The binder covers a patch of a bacterial phosphoesterase where helices and loops meet, with exposed aromatic, proline and aliphatic side chains bordered by acidic and basic ones. The binder is a 63-residue miniprotein that lays two helices across this surface.

Target sequence: MKIGLISDTHDNLEACQKACEAFFDEDVKIVLHAGDFVAPFIVPVFAKARLKLIAVYGNNDGEKIYLKERFEEAGFELHSGPYELKIGERSICMMHEPRCLESLIKAGTYDLILYGHTHKVDIYEEGTLVINPGEACGYLTGKPTCAVVELDDMSGRIVEL

Starting binder: QEEARRREEELRRRLEELERRVYLNFYQNGRSRRARREWIREFREVLRELEEFRREQRRRRQQ

Folding the sequences together gives this model.
């Protein structure tokens, strides 16, 4: 089963639509968003694509009650990070600002750690797959990106949007 | 109390209208990207106003 990873969308709806198209081509059904969507404009984009969005707040995600209501109305989830979840047999920790990564990797508790905030692609394995999918918005780097992970073998790759 | 509730409803109604305008612009109406960017900017301003309003209401309940 493949899942999508996205972060730092900053209301770039065109980039989000391109991401949804890439996720459709990969048969992705669940997308994890590591935060900084800013406004809920992405919600109908992901809903229209028939993707389930599970997100954490980023540092630029404003009135939290309003945002959570919009996510829940679409059947999506929005949580304070760090947030732990399981998809299939895989345990996942997602956060916006990367905190205690070295300690979390050493603990060996998770199959996947997802973070955002830095707007920089980061992907490596140390017993745990660690991914920052980069910035979907592309505003800081000029390189809008997301990621796909195959949960069967924990392989990940970055997708340029 | 009643005035506070009306203000919150006004802010929420404006946010919902701006969401509708952005959605219609992106998917249905063909569009001006400039208009969409301005509606997004206004949305962010109104959202900050709602956040500040709710913060002030919490302060008043604690007094």
């Amino acid at each position: 089963m493949k899942i999508g990873l996205i972060s730092d969308t900053h209301d770039n709806l065109e980039a989000c639509q391109k991401a949804c198209e890439a996720f459709f081509d990969e048969d992705v059904k669940i997308v994890l968003h590591a935060g900084d969507f800013v406004a809920p404009f992405i919600v109908p984009v992901f809903a229209k694509a028939r993707l389930k969005l599970i997100a954490v707040y980023g540092n630029n995600d404003g009135e939290k009650i309003y945002l959570k209501e919009r996510f829940e109305e679409a059947g999506f989830e929005l949580h304070s990070g760090p947030y732990e979840l399981k998809i299939g047999e895989r345990s996942i920790c997602m956060m916006h600002e990367p905190r205690c990564l070295e300690s979390l990797i050493k603990a060996g508790t998770y199959d996947l750690i997802l973070y955002g905030h830095t707007h920089k692609v980061d992907i490596y394995e140390e017993g745990t797959l660690v991914i920052n999918p980069g910035e979907a918005c592309g505003y800081l780097t000029g390189k809008p990106t997301c990621a796909v992970v195959e949960l069967d073998d924990m392989s990940g790759r970055i997708v340029e949007l | 109390q009643e005035e506070a509730r009306r203000r919150e409803e006004e802010l929420r109604r404006r946010l919902e209208e701006l969401e509708r305008r952005v959605y219609l612009n992106f998917y249905q109406n063909g569009r001006s990207r400039r208009a969409r960017r301005e509606w997004i900017r206004e949305f962010r301003e109104v959202l900050r106003e709602l956040e500040e309003f709710r913060r002030e209401q919490r302060r008043r309940r604690q007094q």

All structures and binding effects here are computed, and none has been tested by experiment. Each variant is built from, and compared with, the incumbent, meaning the best design so far.

Does changing the binder's phenylalanine 26 to isoleucine, phenylalanine 43 to asparagine and arginine 54 to lysine make it stick better? No, predicted binding is far worse, and the variant finds no reliable placement. In the starting design, Phe26 in the first helix covers target Leu13, Glu14 and Gln17. In the second helix, Phe43 meets target Ala39, Pro40, Phe41 and Tyr66, while Arg54 pairs with target Glu63. Lysine keeps the charge, so removing both rings is the likelier cause, though the substitutions cannot be separated.

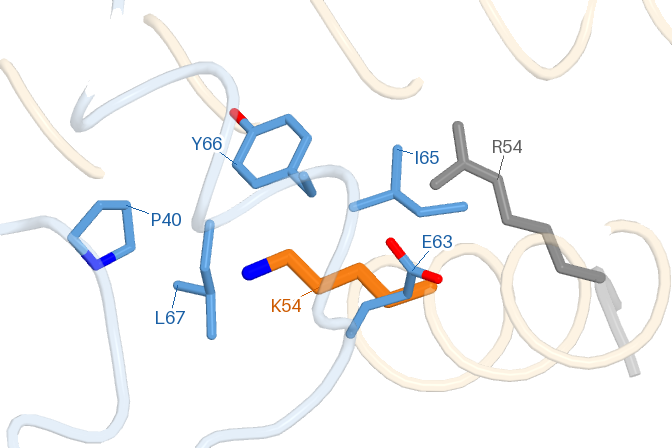
Arginine 54 to lysine, overlaid on the earlier pose near Glu63 and Ile65, with the old side chain gray, the new one orange and target residues blue. Here and below, any dashes link polar atoms that lie close in one sampled model; the discussion ignores those that don't recur across predictions.

Is the variant with glutamate 19 to phenylalanine and leucine 47 to glutamate a gain, a loss or neutral? It is a large predicted loss. Binder Phe19 still touches target Pro40 and Phe41 and reaches Pro44, but it cannot reproduce glutamate's hydrogen bond to Tyr66 or salt bridge to Arg70. Binder Glu47 leaves target Tyr66 and hydrogen-bonds to the backbone of Glu63, bringing two acids together. Both substitutions withdraw contact from that tyrosine, which may explain the drop.

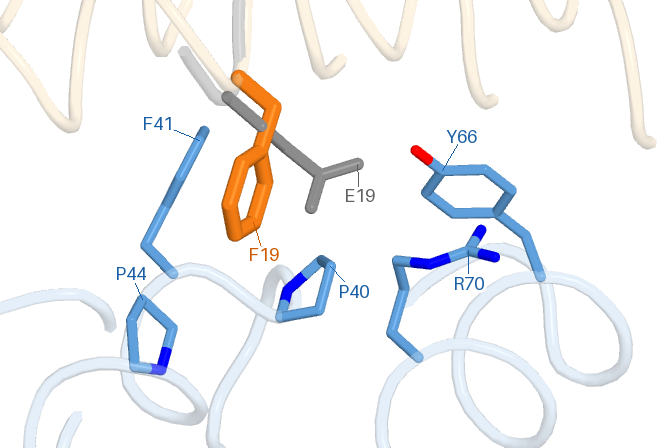
Glutamate 19 to phenylalanine, with target Pro40, Phe41, Pro44, Tyr66 and Arg70.

How would leucine 15 to glutamine, glutamate 19 to isoleucine and phenylalanine 26 to tryptophan change engagement with the target? They are predicted to weaken it greatly, leaving the binder's position uncertain. Binder Leu15 normally rests against target Tyr66, and glutamine is a more polar partner for that ring. Isoleucine lacks Glu19's carboxylate, and tryptophan needs more room beside target Leu13. Any of these could contribute.

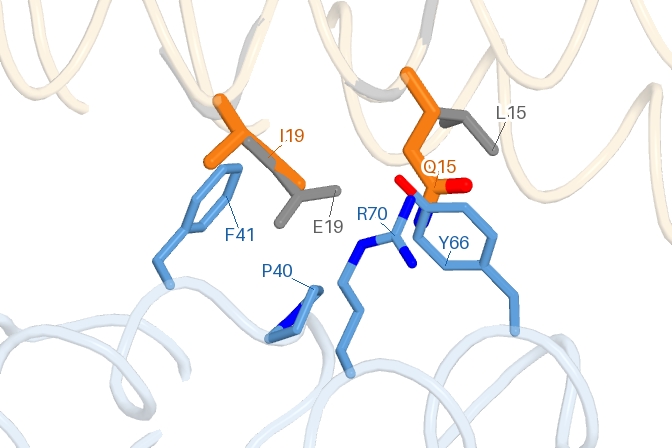
Glutamate 19 to isoleucine and leucine 15 to glutamine, overlaid on the earlier pose near target Tyr66 and Arg70.

Is the variant with arginine 12 to lysine, glutamate 16 to arginine and tyrosine 23 to glutamate an improvement over the incumbent? Yes, it is a predicted improvement, and all three substitutions carry forward. Binder Lys12 stays against target Tyr66, giving up a salt bridge to Glu69 but also an unfavorable approach to Arg70. Binder Arg16 trades the salt bridge with target Arg70 for one with Glu73 and hydrogen-bonds to Tyr66, although it now sits near Arg70's like charge. Binder Glu23 keeps touching target Pro44 and adds a salt bridge to Lys48. Better overall charge matching is a plausible reason.

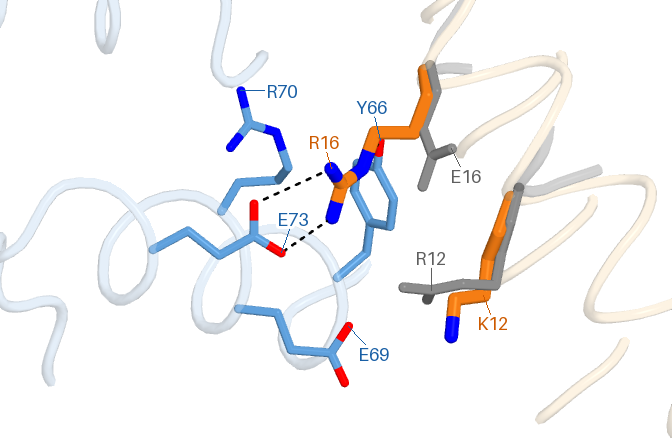
Glutamate 16 to arginine and arginine 12 to lysine, with target Tyr66, Glu69, Arg70 and Glu73.

Do lysine 12 to phenylalanine and leucine 15 to tryptophan help the binder hold on? No, predicted binding becomes much worse, with no dependable model of the complex. Both original side chains lean on target Tyr66. Aromatic rings can stack with tyrosine, but two bulky ones may crowd this spot, and the positive charge near target Glu69 disappears.

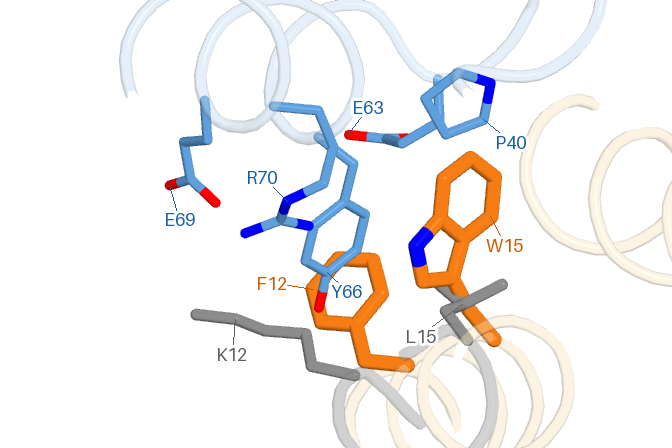
Leucine 15 to tryptophan and lysine 12 to phenylalanine, with target Tyr66, Glu69 and Arg70.

Should valine 22 to alanine with isoleucine 40 to leucine count as a gain, a loss or neutral? It counts as a large predicted loss. Binder Val22 and Ile40 approach target Phe41 from different helices. Alanine still touches the ring but offers less surface, while leucine loses it and retains only target Asp11. Binder Leu50 also parts from target Tyr66. These modest changes suggest that Phe41 needs a close nonpolar fit.

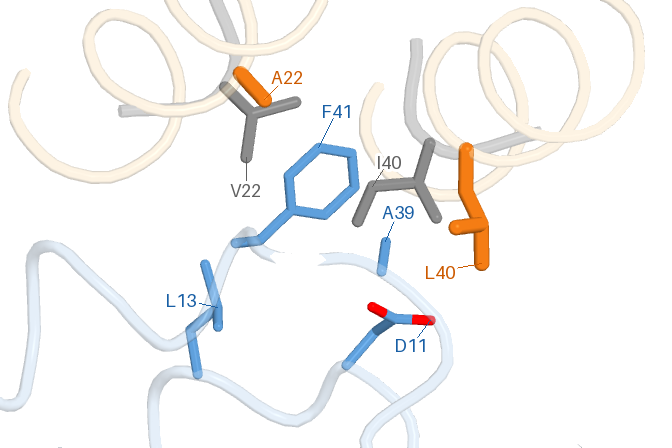
Isoleucine 40 to leucine and valine 22 to alanine, with target Asp11, Leu13, Ala39 and Phe41.

What do lysine 12 to glutamate and glutamate 19 to glutamine do to engagement? They sharply weaken it in the prediction, and no clear binding arrangement emerges. Binder position 12, beside target Tyr66, now brings an acid toward Glu69. Glutamine preserves the shape of binder Glu19 and can hydrogen-bond, but cannot form its salt bridge with target Arg70. Either charge change could be responsible.

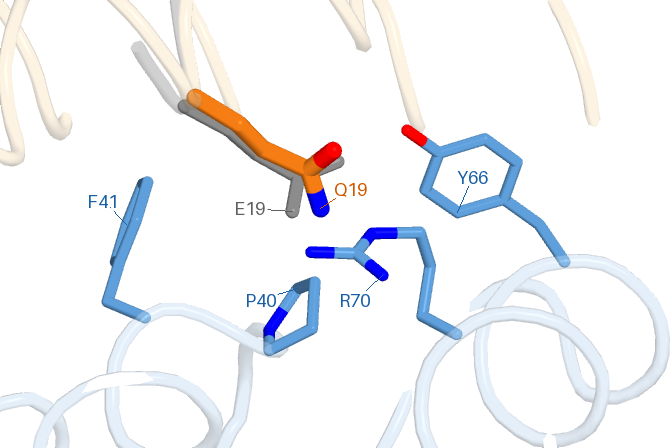
Glutamate 19 to glutamine, overlaid on the earlier pose with target Pro40, Phe41, Tyr66 and Arg70.

Do glutamate 23 to isoleucine, phenylalanine 26 to valine and arginine 36 to lysine improve on the incumbent? No, they are predicted to be a long step backward. Binder Ile23 touches target Phe41 and Pro44 but forfeits the Lys48 salt bridge. Binder Val26 reaches only target Leu13, where phenylalanine also spanned Glu14, Gln17 and Val45. Binder Lys36 preserves the pairing with target Glu14, so the other two substitutions look more suspect. Binder Glu19 also slips away from target Pro40 and Tyr66.

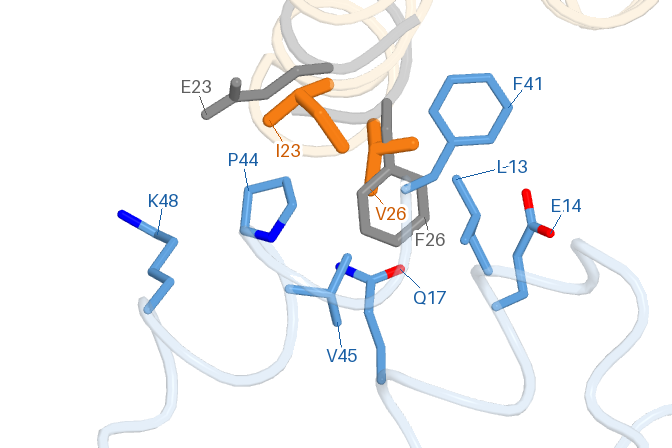
Phenylalanine 26 to valine and glutamate 23 to isoleucine, with target Leu13, Gln17, Pro44 and Lys48.

Would glutamate 19 to glutamine, phenylalanine 43 to valine and leucine 47 to proline tighten binding? No, it is predicted to be far weaker, and the binder cannot be placed with confidence. All three original residues contact target Tyr66. The charge facing target Arg70 is gone, valine offers less surface to Pro40 and Phe41, and proline probably disturbs the binder's second helix.

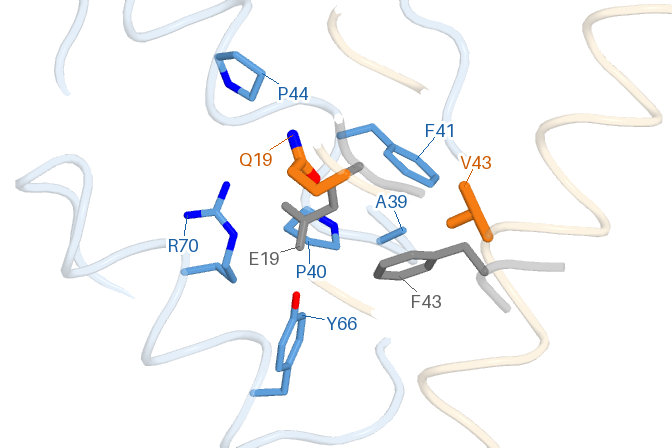
Glutamate 19 to glutamine and phenylalanine 43 to valine, overlaid on the earlier pose near target Pro40, Phe41 and Tyr66.

Gain, loss or neutral: where does phenylalanine 26 to leucine with glutamate 51 to glutamine fall? It is predicted to be neutral, so the incumbent stays. Binder Leu26 keeps target Leu13 and Gln17 while losing Glu14 and Val45. Binder Gln51 remains against target Glu63 without a like charge and hydrogen-bonds to the Gly62 backbone. Arg31, in the binder's loop, picks up a salt bridge to target Glu14. Leucine may be an adequate replacement, or these gains may offset its smaller reach.

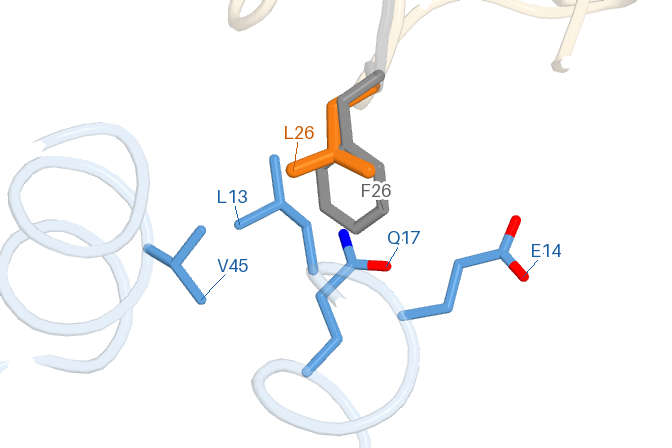
Phenylalanine 26 to leucine, with target Leu13, Glu14, Gln17 and Val45.

How does engagement respond to arginine 16 to glutamine, glutamate 23 to aspartate and glutamate 51 to alanine? It is predicted to weaken greatly. Binder Gln16 only grazes target Tyr66 and loses the Glu73 salt bridge. Binder Asp23 hardly meets target Pro44 and no longer pairs with Lys48, suggesting that length matters as well as charge. Ala51 still touches target Glu63, but binder Lys12 and Glu19 lose their packing against target Tyr66.

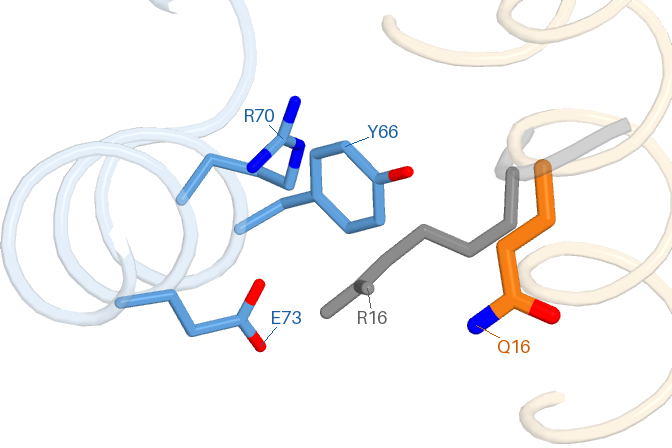
Arginine 16 to glutamine, with target Tyr66, Arg70 and Glu73.

Is phenylalanine 26 to arginine with leucine 47 to glutamate a step up from the incumbent? No, the prediction puts it far behind. Binder Arg26 abandons the patch around target Leu13 and ends up near the like charge of Lys48. Binder Glu47 again exchanges target Tyr66 for contact with Gly62 and a hydrogen bond to the Glu63 backbone. The salt bridge from binder Arg36 to target Glu14 also breaks. Both positions seem poorly suited to these charges.

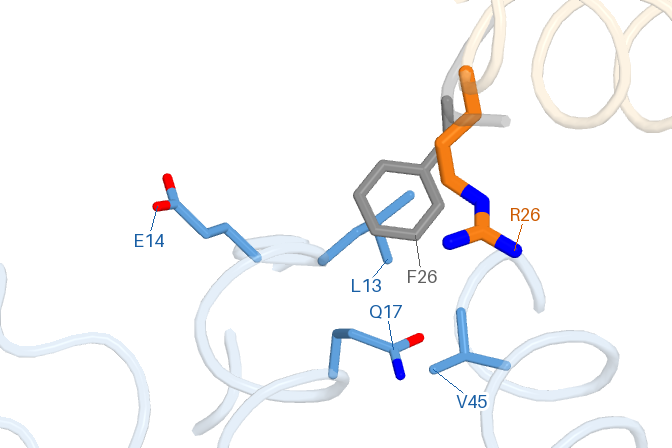
Phenylalanine 26 to arginine, with target Leu13, Glu14, Gln17 and Val45.

Does the binder stick better with leucine 15 to alanine and phenylalanine 43 to tyrosine? No, predicted binding is worse. Binder Ala15 still touches target Tyr66, with a smaller side chain. Binder Tyr43 keeps target Ala39, Pro40 and Phe41 but loses Tyr66. Binder Arg16's hydrogen bond to that tyrosine also goes, as does Glu23's salt bridge to target Lys48. Thinner coverage of Tyr66 may contribute, but neither substitution can be singled out.

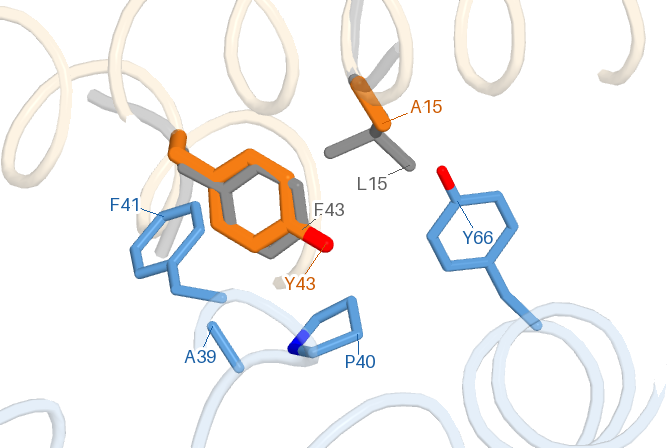
Phenylalanine 43 to tyrosine and leucine 15 to alanine, with target Ala39, Pro40, Phe41 and Tyr66.

Do glutamate 23 to proline and arginine 44 to tyrosine amount to a gain, a loss or neither? They give a large predicted loss, without a trustworthy bound structure. Proline removes the acid facing target Lys48 and, lacking a backbone amide hydrogen, may distort the binder's first helix. Tyrosine cannot form binder Arg44's salt bridge to target Asp11. This variant alone cannot divide the blame.

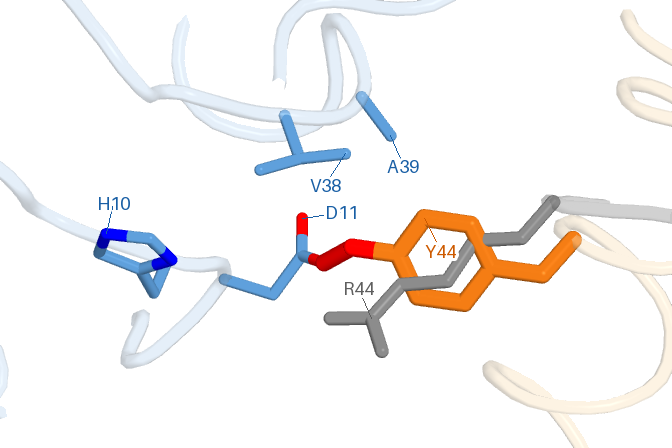
Arginine 44 to tyrosine, with target His10, Asp11, Val38 and Ala39.

How would phenylalanine 43 to tyrosine and leucine 47 to methionine alter engagement? They are predicted to strengthen it, and both pass into the new incumbent. Binder Tyr43 again holds target Ala39, Pro40 and Phe41 without Tyr66. Flexible, nonpolar Met47 retains target Glu63 and Tyr66 and adds Gly62. Binder Arg31 gains a salt bridge to target Glu14, although Arg16's hydrogen bond and some packing by Ile40 and Arg44 disappear. Tyr43 fared worse alongside Ala15, so its context appears to matter, but methionine is never tested alone.

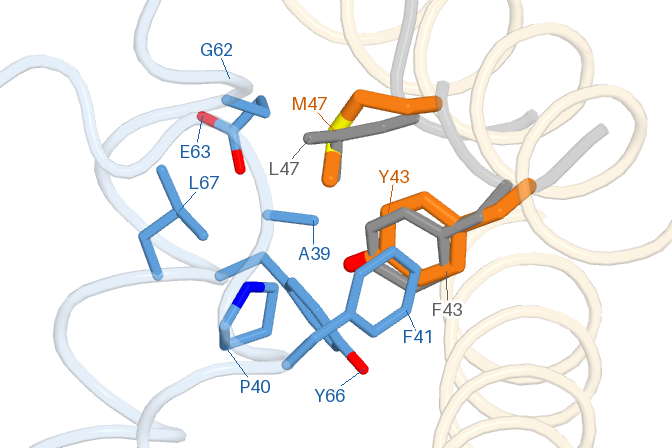
Phenylalanine 43 to tyrosine and leucine 47 to methionine, with target Pro40, Phe41, Gly62, Glu63 and Tyr66.

Does the variant with glutamate 19 to phenylalanine, arginine 33 to histidine and arginine 54 to phenylalanine beat the incumbent? No, it is a major predicted setback, and its placement is unresolved. The original residues form salt bridges with target Arg70, Glu14 and Glu63, respectively. Phenylalanine is uncharged and histidine is shorter and mostly neutral, so the loss of these pairings is a likely cause.

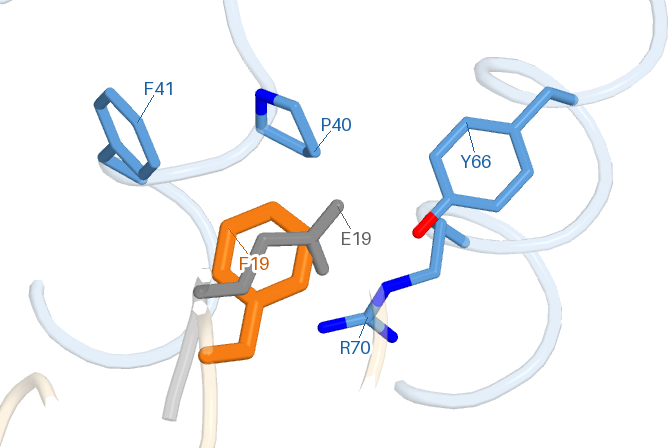
Glutamate 19 to phenylalanine, overlaid on the earlier pose with target Pro40, Phe41, Tyr66 and Arg70.

Do tyrosine 27 to phenylalanine and arginine 44 to tyrosine give a firmer hold? No, predicted binding stays roughly where it was, and neither substitution is kept. Binder Phe27 adds target Pro44 and Val45 to its contact with Lys48. Binder Tyr44 replaces the salt bridge to target Asp11 with a hydrogen bond and touches Val38, while Arg31 loses target Glu14. Tyrosine is tolerated here, which points toward proline as the main problem in their earlier combination.

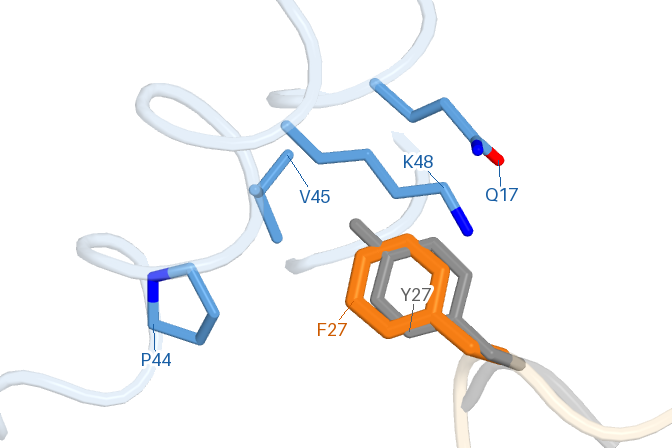
Tyrosine 27 to phenylalanine, with target Gln17, Pro44, Val45 and Lys48.

The best design overall carries Lys12, Arg16, Glu23, Tyr43 and Met47, and is predicted to bind far better than the start, with a confidently modeled interface. In that model, binder Lys12 pairs with target Glu69, while Arg16 simply rests against Tyr66, so individual polar contacts deserve caution.

Final binder: QEEARRREEELKRRLRELERRVELNFYQNGRSRRARREWIREYREVMRELEEFRREQRRRRQQ

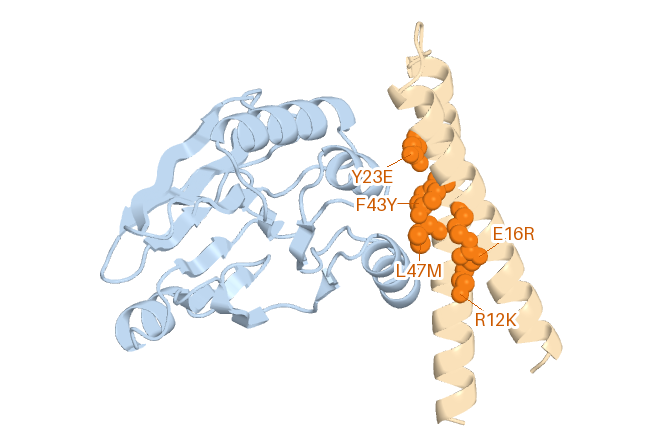
The final complex, with the target pale blue, the binder pale orange and side chains that differ from the start as orange spheres.

The predictions favor close, largely nonpolar coverage of target Pro40, Phe41 and Tyr66. Binder Val22, Ile40 and an aromatic residue at 43 surround Phe41, while Leu15, Met47 and Leu50 meet Tyr66. Binder position 26 appears to need a sizable hydrophobic side chain against target Leu13, with phenylalanine or leucine the supported choices.

Around this core, the predictions favor matched charges. Binder Glu19 faces target Arg70 and Tyr66, and every variant replacing it fares far worse, though always with other substitutions. Long basic residues at 12 and 16, a full-length glutamate at 23 facing target Lys48, and arginines facing target Glu14 and Glu63 complete the pattern. Binder positions 27, 44 and 51 seem more accommodating. The models argue against proline within the helices, glutamate at 47, arginine at 26, paired bulky rings at 12 and 15, and trimming the side chains that cover the target's aromatic residues.